Biochemist: Which surface of the target does this binder cover?

Structural biologist: The target is a PemK/MazF family toxin of a type II toxin-antitoxin system, from Nostoc. The binder, a nanobody, covers a mostly uncharged face: strands offering isoleucine, leucine, threonine and tyrosine, flanked by loops with proline, leucine and glycine. One arginine adds positive charge at the edge.

Biochemist: Here are the two chains, each numbered sequentially from its first residue.
Target: MLQPDLLECGDVVIVTLPTSTPRGREQQGTRPAVVVGIPWAEVRYPMLMIAPLTTQSGSWVFNNPSLYPRLPASAGGLPLSSIVLLDQTRGLDINRVLTYLGTLTPEQYVPIVDGLTQLFRQ
Starting nanobody: EVQLVESGGGLVQPGGSLRLSCTASGMIYIILHTGWYRQAPGNQRELAATILPNGKTIYADSVKGRFTISRDKNTVYLQMNSLKPEDTAVYYCHLIEGGGDYLAGDYWGQGTQVTVSS

The predicted pose of the binder on its target:
Amino acid sequence: MLQPDLLECGDVVIVTLPTSTPRGREQQGTRPAVVVGIPWAEVRYPMLMIAPLTTQSGSWVFNNPSLYPRLPASAGGLPLSSIVLLDQTRGLDINRVLTYLGTLTPEQYVPIVDGLTQLFRQ
Amino acid sequence: EVQLVESGGGLVQPGGSLRLSCTASGMIYIILHTGWYRQAPGNQRELAATILPNGKTIYADSVKGRFTISRDKNTVYLQMNSLKPEDTAVYYCHLIEGGGDYLAGDYWGQGTQVTVSS
Repeated sequence: MLQPDLLECGDVVIVTLPTSTPRGREQQGTRPAVVVGIPWAEVRYPMLMIAPLTTQSGSWVFNNPSLYPRLPASAGGLPLSSIVLLDQTRGLDINRVLTYLGTLTPEQYVPIVDGLTQLFRQ
Repeated sequence: EVQLVESGGGLVQPGGSLRLSCTASGMIYIILHTGWYRQAPGNQRELAATILPNGKTIYADSVKGRFTISRDKNTVYLQMNSLKPEDTAVYYCHLIEGGGDYLAGDYWGQGTQVTVSS
């Protein structure tokens, strides 16, 4: 089990996303995600903010690249080129993190922060 | 489906060495993570060593400098040197396999007993 003090923003981890009823188009199941927020100081529960990844691409990536940043293969330990789904950023209990894959470089992580900042400052 | 076959456990005297191996077979799309966990009687299963997709290794403090994890394709090895009685445990191979669109499968071996005793 990963310990919370070993994680940092920009880490790529394997998480188990909960299922939803009614079902939407949110990512579900066990899959990689980027840690995009770690609550600081004394917290009520040990939570993380994560953004999931997909290997699926399309015109929506090119039409909205700030919301859907691209990561090349090998980034953060990811074996495939991936798209970060910033519109699916969510809170997740640390207990749902299975393991660590790797850490994004600052160059790879900055567009993610920029996209989230744009998303939240509307 | 993925099957994990472990081997290399056994009885060894303190200070001795063992080499564990774990071979993954079945339909493997992409390996996202692999490593070794161990569980002593009455304890929780704990990480001993993992090797990340980029080749970086991570070790529990209790085994650093004594254990070495390595991987060759679908086989992961744990070289265990300078074994102590505290290393006595069932050692489990762990693999996370990534399927289509990164939907991952989480797999464990059956466990192999390592006993360090005079």

Structural biologist: Both the structures and the binding effects we discuss are computed; plausible as they are, nobody has measured them.

Biochemist: The first variant pairs Tyr29→Ser in CDR1 with Asp106→Glu in CDR3. What do the old residues do?

Structural biologist: Tyr29 has no lasting contact with the target, and Asp106 only grazes target Leu98. The pair is predicted to be beneficial, so this variant becomes the incumbent. Ser29 still touches nothing, while Glu106 now packs against Leu98. The longer side chain probably reaches further, though the two mutations aren't separated.

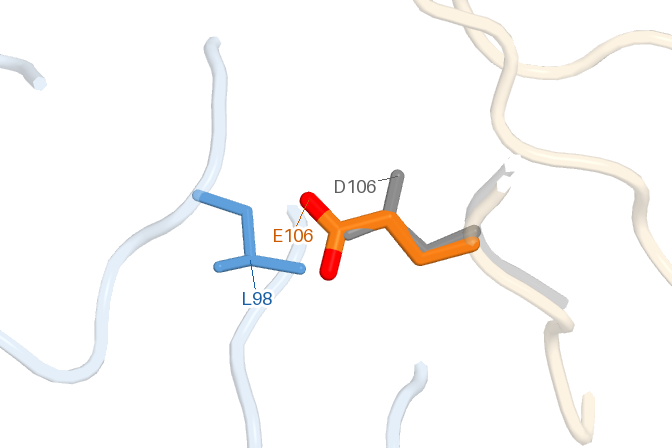
Close-up of Asp106→Glu beside target Leu98, with the old side chain in gray, the new one in orange and the target in blue. The close-ups each come from a single predicted structure, whose polar contacts are dashed; a bond that most other predictions lack is treated as absent in the text.

Biochemist: Next, four CDR3 mutations together: Glu97→Ile, Gly98→Phe, Tyr102→Gly and Leu103→Gly. Isn't Tyr102 busy?

Structural biologist: Very. It packs on target Pro32, Thr55, Leu78, Pro79 and Leu80, and its side chain hydrogen-bonds to Ser82 and to the backbone of Leu80. Leu103 packs on Gly29; Glu97 and Gly98 are idle. Even so, the variant is predicted to bind more tightly and replaces the incumbent. Phe98 now packs on Thr55, Pro79 and Leu80, and the backbone of Gly102 hydrogen-bonds to Thr55. Phe98 seems to take over part of Tyr102's nonpolar contact, but no single mutation can claim the gain.

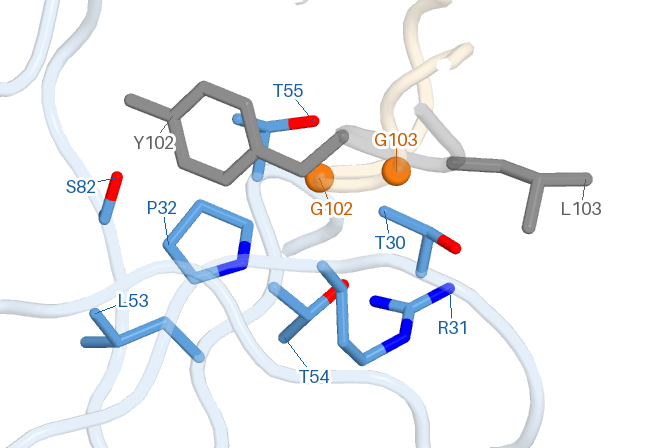
Close-up of Tyr102→Gly and Leu103→Gly, with target Thr30, Arg31, Pro32, Leu53, Thr54, Thr55 and Ser82.

Biochemist: Gly103→Gln comes alone. Does a longer, polar side chain matter there?

Structural biologist: Gly103 lies loosely against target Thr30 and Arg31. The mutation is predicted to be neutral, and the incumbent stays. Gln103 also comes near Gln28 and Gly29, but only lightly, which may be why so little changes.

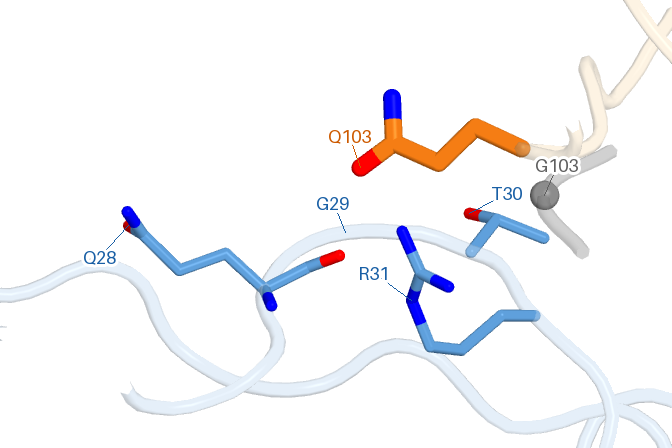
Close-up of Gly103→Gln near target Gln28, Gly29, Thr30 and Arg31.

Biochemist: Now Ile96→Ser with Gly102→Asn, both in CDR3.

Structural biologist: In the incumbent, Ile96 packs on target Ile14, Leu98 and Thr99, and Gly102 holds its backbone hydrogen bond to Thr55. Predicted affinity falls, so the incumbent is kept. The nanobody sits differently, Ser96 has no steady contact and Asn102 merely brushes Gln56. A small polar serine likely makes a poor substitute for isoleucine here, although Asn102 may share the blame.

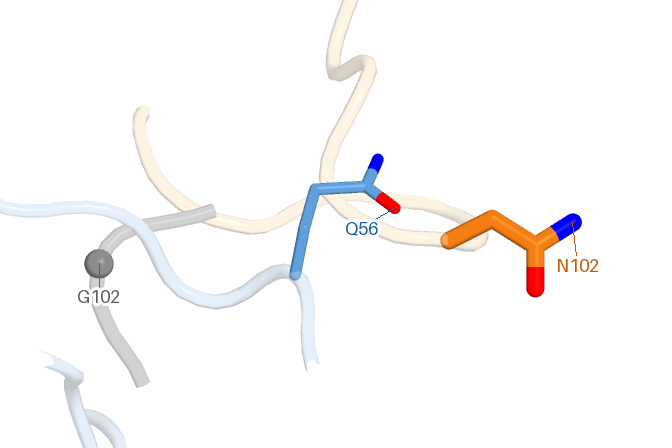
Close-up of Gly102→Asn near target Gln56, with the old binder laid onto the new pose.

Biochemist: Leu52→Ala in CDR2 and Ala104→Gly in CDR3 both trim side chains. What is at stake?

Structural biologist: Leu52 packs on target Tyr100. Ala104 packs on Thr30 and pairs with it, backbone to backbone. The double mutation is predicted to be strongly deleterious, and the incumbent holds. The model finds no dependable placement, so new contacts can't be read. Lost nonpolar bulk is a plausible cause, but the two changes can't be told apart.

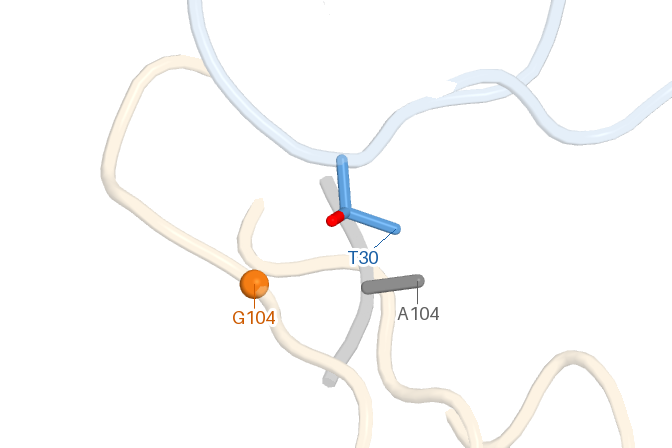
Close-up of Ala104→Gly beside target Thr30.

Biochemist: What about His33→Thr in CDR1 with Asp101→His and Gly102→His in CDR3?

Structural biologist: His33 packs on and hydrogen-bonds to target Thr99. Asp101 lies lightly against Arg31, Thr54, Thr55 and Gln56, and Gly102 bonds to Thr55 through its backbone. This variant is predicted to bind more weakly, leaving the incumbent in place. The pose shifts: Thr33 packs on Ile14, His101 grazes Gln56, and the backbone of His102 bonds to Arg31 instead. Leu32 gains neighbors, but Leu52 loses Tyr100 and Pro53 loses Gly77 and Leu101. Those losses may outweigh the gains; which mutation causes them is unclear.

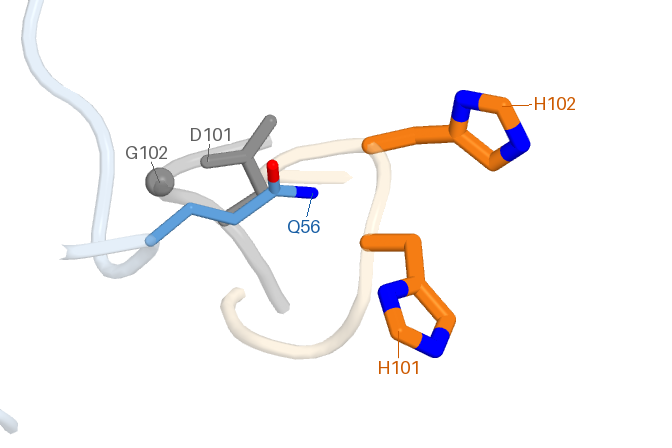
Close-up of Gly102→His and Asp101→His near target Gln56, with the old binder laid onto the new pose.

Biochemist: Asp101→Gln, alone, removes a negative charge. Does that hurt?

Structural biologist: Asp101 has only those light contacts with Arg31, Thr54, Thr55 and Gln56. The mutation is predicted to be deleterious, and the incumbent remains. Yet Gln101 packs on and hydrogen-bonds to Gln56, and its backbone bonds to Thr54. The contacts alone don't explain the drop; losing negative charge near Arg31 is one possibility.

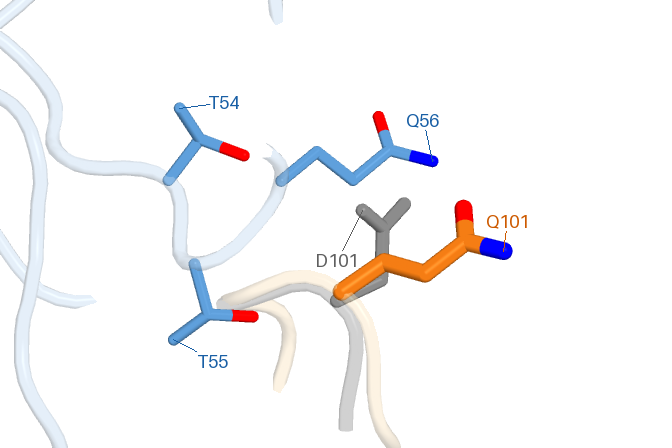
Close-up of Asp101→Gln with target Thr54, Thr55 and Gln56.

Biochemist: His33→Val, also alone, would give up the hydrogen bond to Thr99.

Structural biologist: It does, along with the histidine's packing there. Still, predicted affinity rises, and this is the new incumbent. Val33 lies lightly against target Thr99, Tyr100 and Leu101, while neighboring Leu32 gains packing on Leu101. Ile96 loses Leu98. A nonpolar side chain may simply suit this mostly nonpolar spot better than histidine.

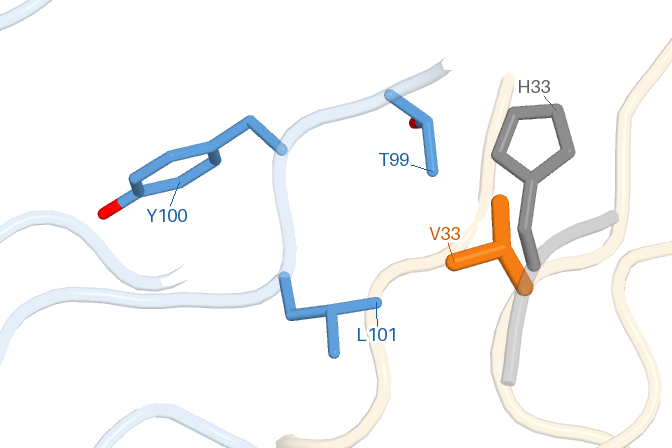
Close-up of His33→Val with target Thr99, Tyr100 and Leu101.

Biochemist: On that background come Leu32→Phe, Pro53→Ala, Asp101→Glu and Glu106→Ile.

Structural biologist: Leu32 packs on target Pro79 and Leu101, Pro53 on Gly77 and Leu101, and Glu106 on Leu98. Asp101 sits loosely by Arg31, Thr55 and Gln56. Together the mutations are predicted to be deleterious; the incumbent stands. Phe32 reaches more residues, adding Ile14 and Pro32, and the backbone of Glu101 bonds to Arg31. But Ala53 barely reaches Gly77, Ile106 turns to Thr30, and Phe98 loses Pro79. The smaller alanine probably covers less surface, though it can't be singled out.

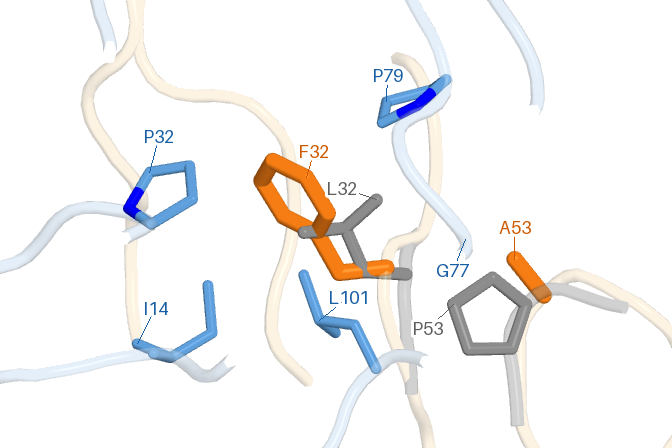
Close-up of Leu32→Phe and Pro53→Ala with target Ile14, Pro32, Gly77, Pro79 and Leu101.

Biochemist: Pro53→Ala returns, now with Ile58→Leu in CDR2 and Phe98→Val in CDR3.

Structural biologist: Pro53 packs as before, Ile58 is idle, and Phe98 packs on target Pro32, Thr55, Pro79 and Leu80. This variant, too, is predicted to bind more weakly, and the incumbent is unchanged. Val98 keeps only Pro79, Ala53 has no steady contact, and Leu58 just grazes Tyr100. Valine is smaller than phenylalanine and likely leaves part of the patch uncovered, but Ala53 may contribute.

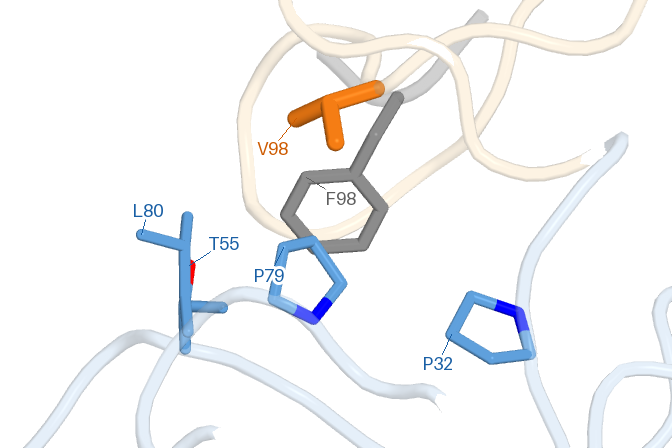
Close-up of Phe98→Val with target Pro32, Thr55, Pro79 and Leu80.

Biochemist: Asp101→Asn with Gly102→Arg: a charge removed, and an opposite one added.

Structural biologist: Asp101 makes its usual light contacts, and Gly102's backbone bonds to target Arg31 and Thr55. The pair is predicted to be severely deleterious, so the incumbent survives. Neither new residue keeps a steady contact, and Glu106 loses Leu98. Extra positive charge near Arg31 could be repelled, though the mutations act together.

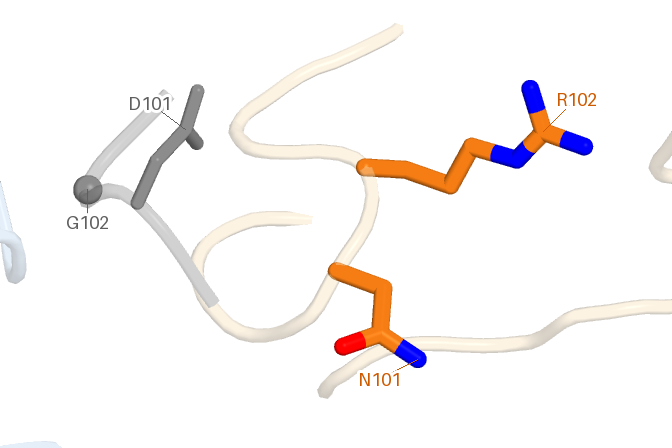
Close-up of Gly102→Arg and Asp101→Asn, with the old binder laid onto the new pose and no target residue near enough to be drawn.

Biochemist: Then Leu32→Phe again, with Phe98→Arg, Gly100→Ser and Gly103→Asn.

Structural biologist: Leu32 and Phe98 pack on the nonpolar patch, Gly100 bonds through its backbone to target Thr55, and Gly103 rests lightly by Thr30 and Arg31. Predicted affinity falls sharply; the incumbent stays put. No trustworthy pose emerges, so there are no new contacts to interpret. A charged arginine replacing Phe98 on a nonpolar patch is a likely contributor, not a proven one.

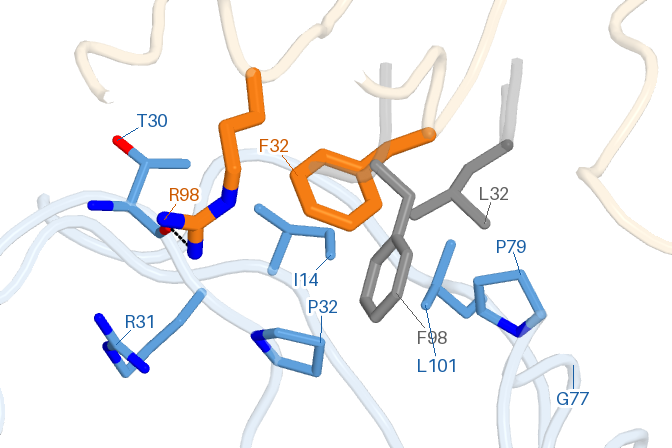
Close-up of Leu32→Phe and Phe98→Arg with target Ile14, Thr30, Arg31, Pro32, Gly77, Pro79 and Leu101.

Biochemist: Gly102→Glu and Ala104→Glu bring negative charge toward Arg31. Does that help?

Structural biologist: Gly102 has its backbone bonds to target Arg31 and Thr55; Ala104 packs on Ile14 and pairs with Thr30. The double mutation is predicted to be highly deleterious, and the incumbent is retained. Glu104 does form a salt bridge with Arg31, but Glu102 touches nothing steadily. The pose shifts, and Leu52 loses Tyr100 while Pro53 loses Gly77. One salt bridge apparently doesn't repay those losses.

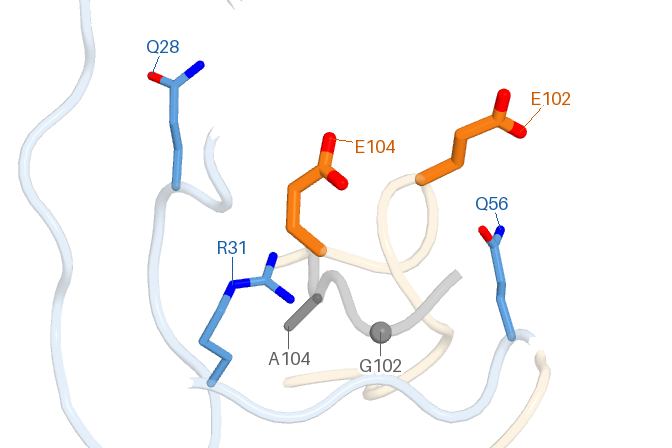
Close-up of Ala104→Glu and Gly102→Glu with target Gln28, Arg31 and Gln56, with the old binder laid onto the new pose.

Biochemist: Leu52→Ile, Gly99→Ile and Gly105→Ala are gentler on charge.

Structural biologist: Leu52 packs on target Tyr100; Gly99 and Gly105 have no steady contact. This variant is predicted to be beneficial and becomes the incumbent. Ile52 keeps Tyr100, while Ile99 and Ala105 remain without contacts. Val33 now packs on Thr99, but Ile96 loses Ile14. The contacts don't clearly explain the gain, and it can't be assigned to one mutation.

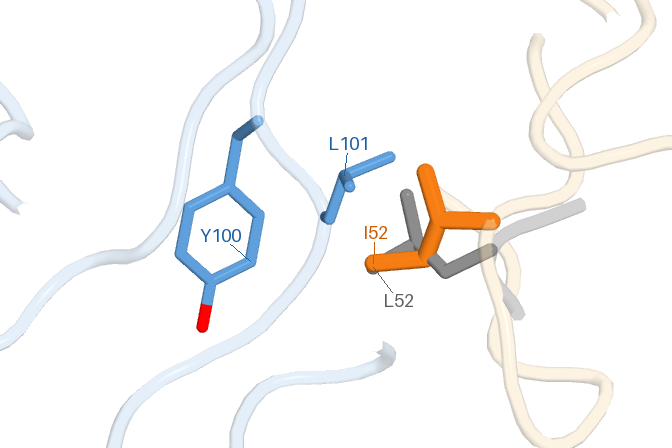
Close-up of Leu52→Ile with target Tyr100 and Leu101.

Biochemist: Now Val33→Phe, Asp101→Asn, Gly103→Lys and Glu106→Trp.

Structural biologist: Val33 packs on target Thr99 and Glu106 on Leu98; Asp101 and Gly103 make light contacts around Arg31. The combination is predicted to bind far more weakly, so the incumbent keeps its place. Its pose is too uncertain to yield contacts. Adding Lys103 and removing Asp101's charge both make the area near Arg31 more positive, which may hurt, but the two bulky aromatics are equally open to suspicion.

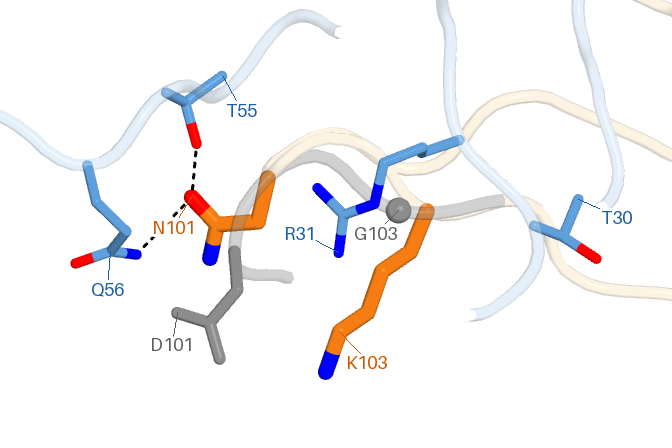
Close-up of Asp101→Asn and Gly103→Lys with target Thr30, Arg31, Thr55 and Gln56.

Biochemist: And Ile52→Val, Ile96→Glu and Phe98→Gly?

Structural biologist: Ile52 packs on target Tyr100, Ile96 on Thr99, and Phe98 on Pro32, Thr55, Pro79 and Leu80. The predicted effect is heavily deleterious, and the incumbent is not displaced. Again, no reliable pose remains. Losing Phe98's bulk and placing a charge at position 96 both plausibly weaken nonpolar packing; their shares are unknown.

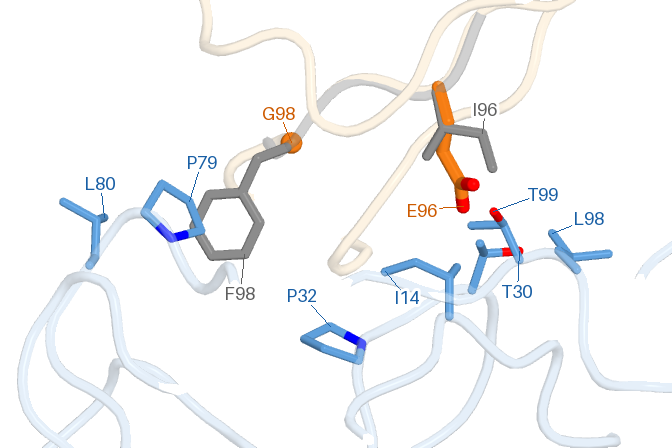
Close-up of Phe98→Gly and Ile96→Glu with target Ile14, Thr30, Pro32, Pro79, Leu80, Leu98 and Thr99, with the variant laid onto the earlier design's pose.

Biochemist: So which design finishes best?

Structural biologist: The variant with Ile52, Ile99 and Ala105, built on all the earlier accepted mutations. It is predicted to bind far more tightly than the starting nanobody, with a confident modelled interface.
Final nanobody: EVQLVESGGGLVQPGGSLRLSCTASGMISIILVTGWYRQAPGNQRELAATIIPNGKTIYADSVKGRFTISRDKNTVYLQMNSLKPEDTAVYYCHLIIFIGDGGAAEYWGQGTQVTVSS

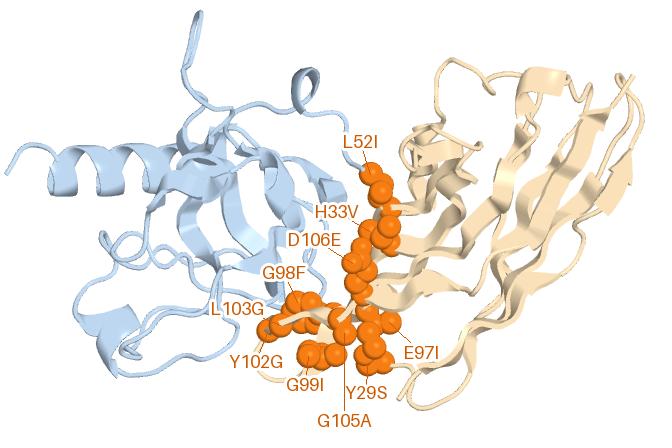
The whole final complex, with the target in pale blue, the nanobody in pale orange and the side chains that differ from the start as orange spheres.

Biochemist: What does this target want from a binder?

Structural biologist: The predictions favor nonpolar side chains across the center. Phe98 covers target Pro32, Thr55, Pro79 and Leu80; valine, arginine and glycine there all appear in losing combinations. Leu32, Pro53 and Ile96 support it, and their replacements also lose, though always in company. Position 52 favors leucine or isoleucine against Tyr100. At position 33, valine beats histidine in a direct comparison.

Biochemist: And near Arg31?

Structural biologist: Keep Asp101: glutamine alone is predicted to weaken binding, and asparagine and glutamate appear only in losing combinations. Keep Gly102, since asparagine, histidine, arginine and glutamate all accompany losses. Ala104 suits the backbone pairing with Thr30, and Glu106 packs on Leu98. Position 103 looks tolerant of glutamine, but that doesn't clear lysine or asparagine. Above all, the predictions advise against putting charge into the nonpolar patch, or trading its packing for a single new polar contact.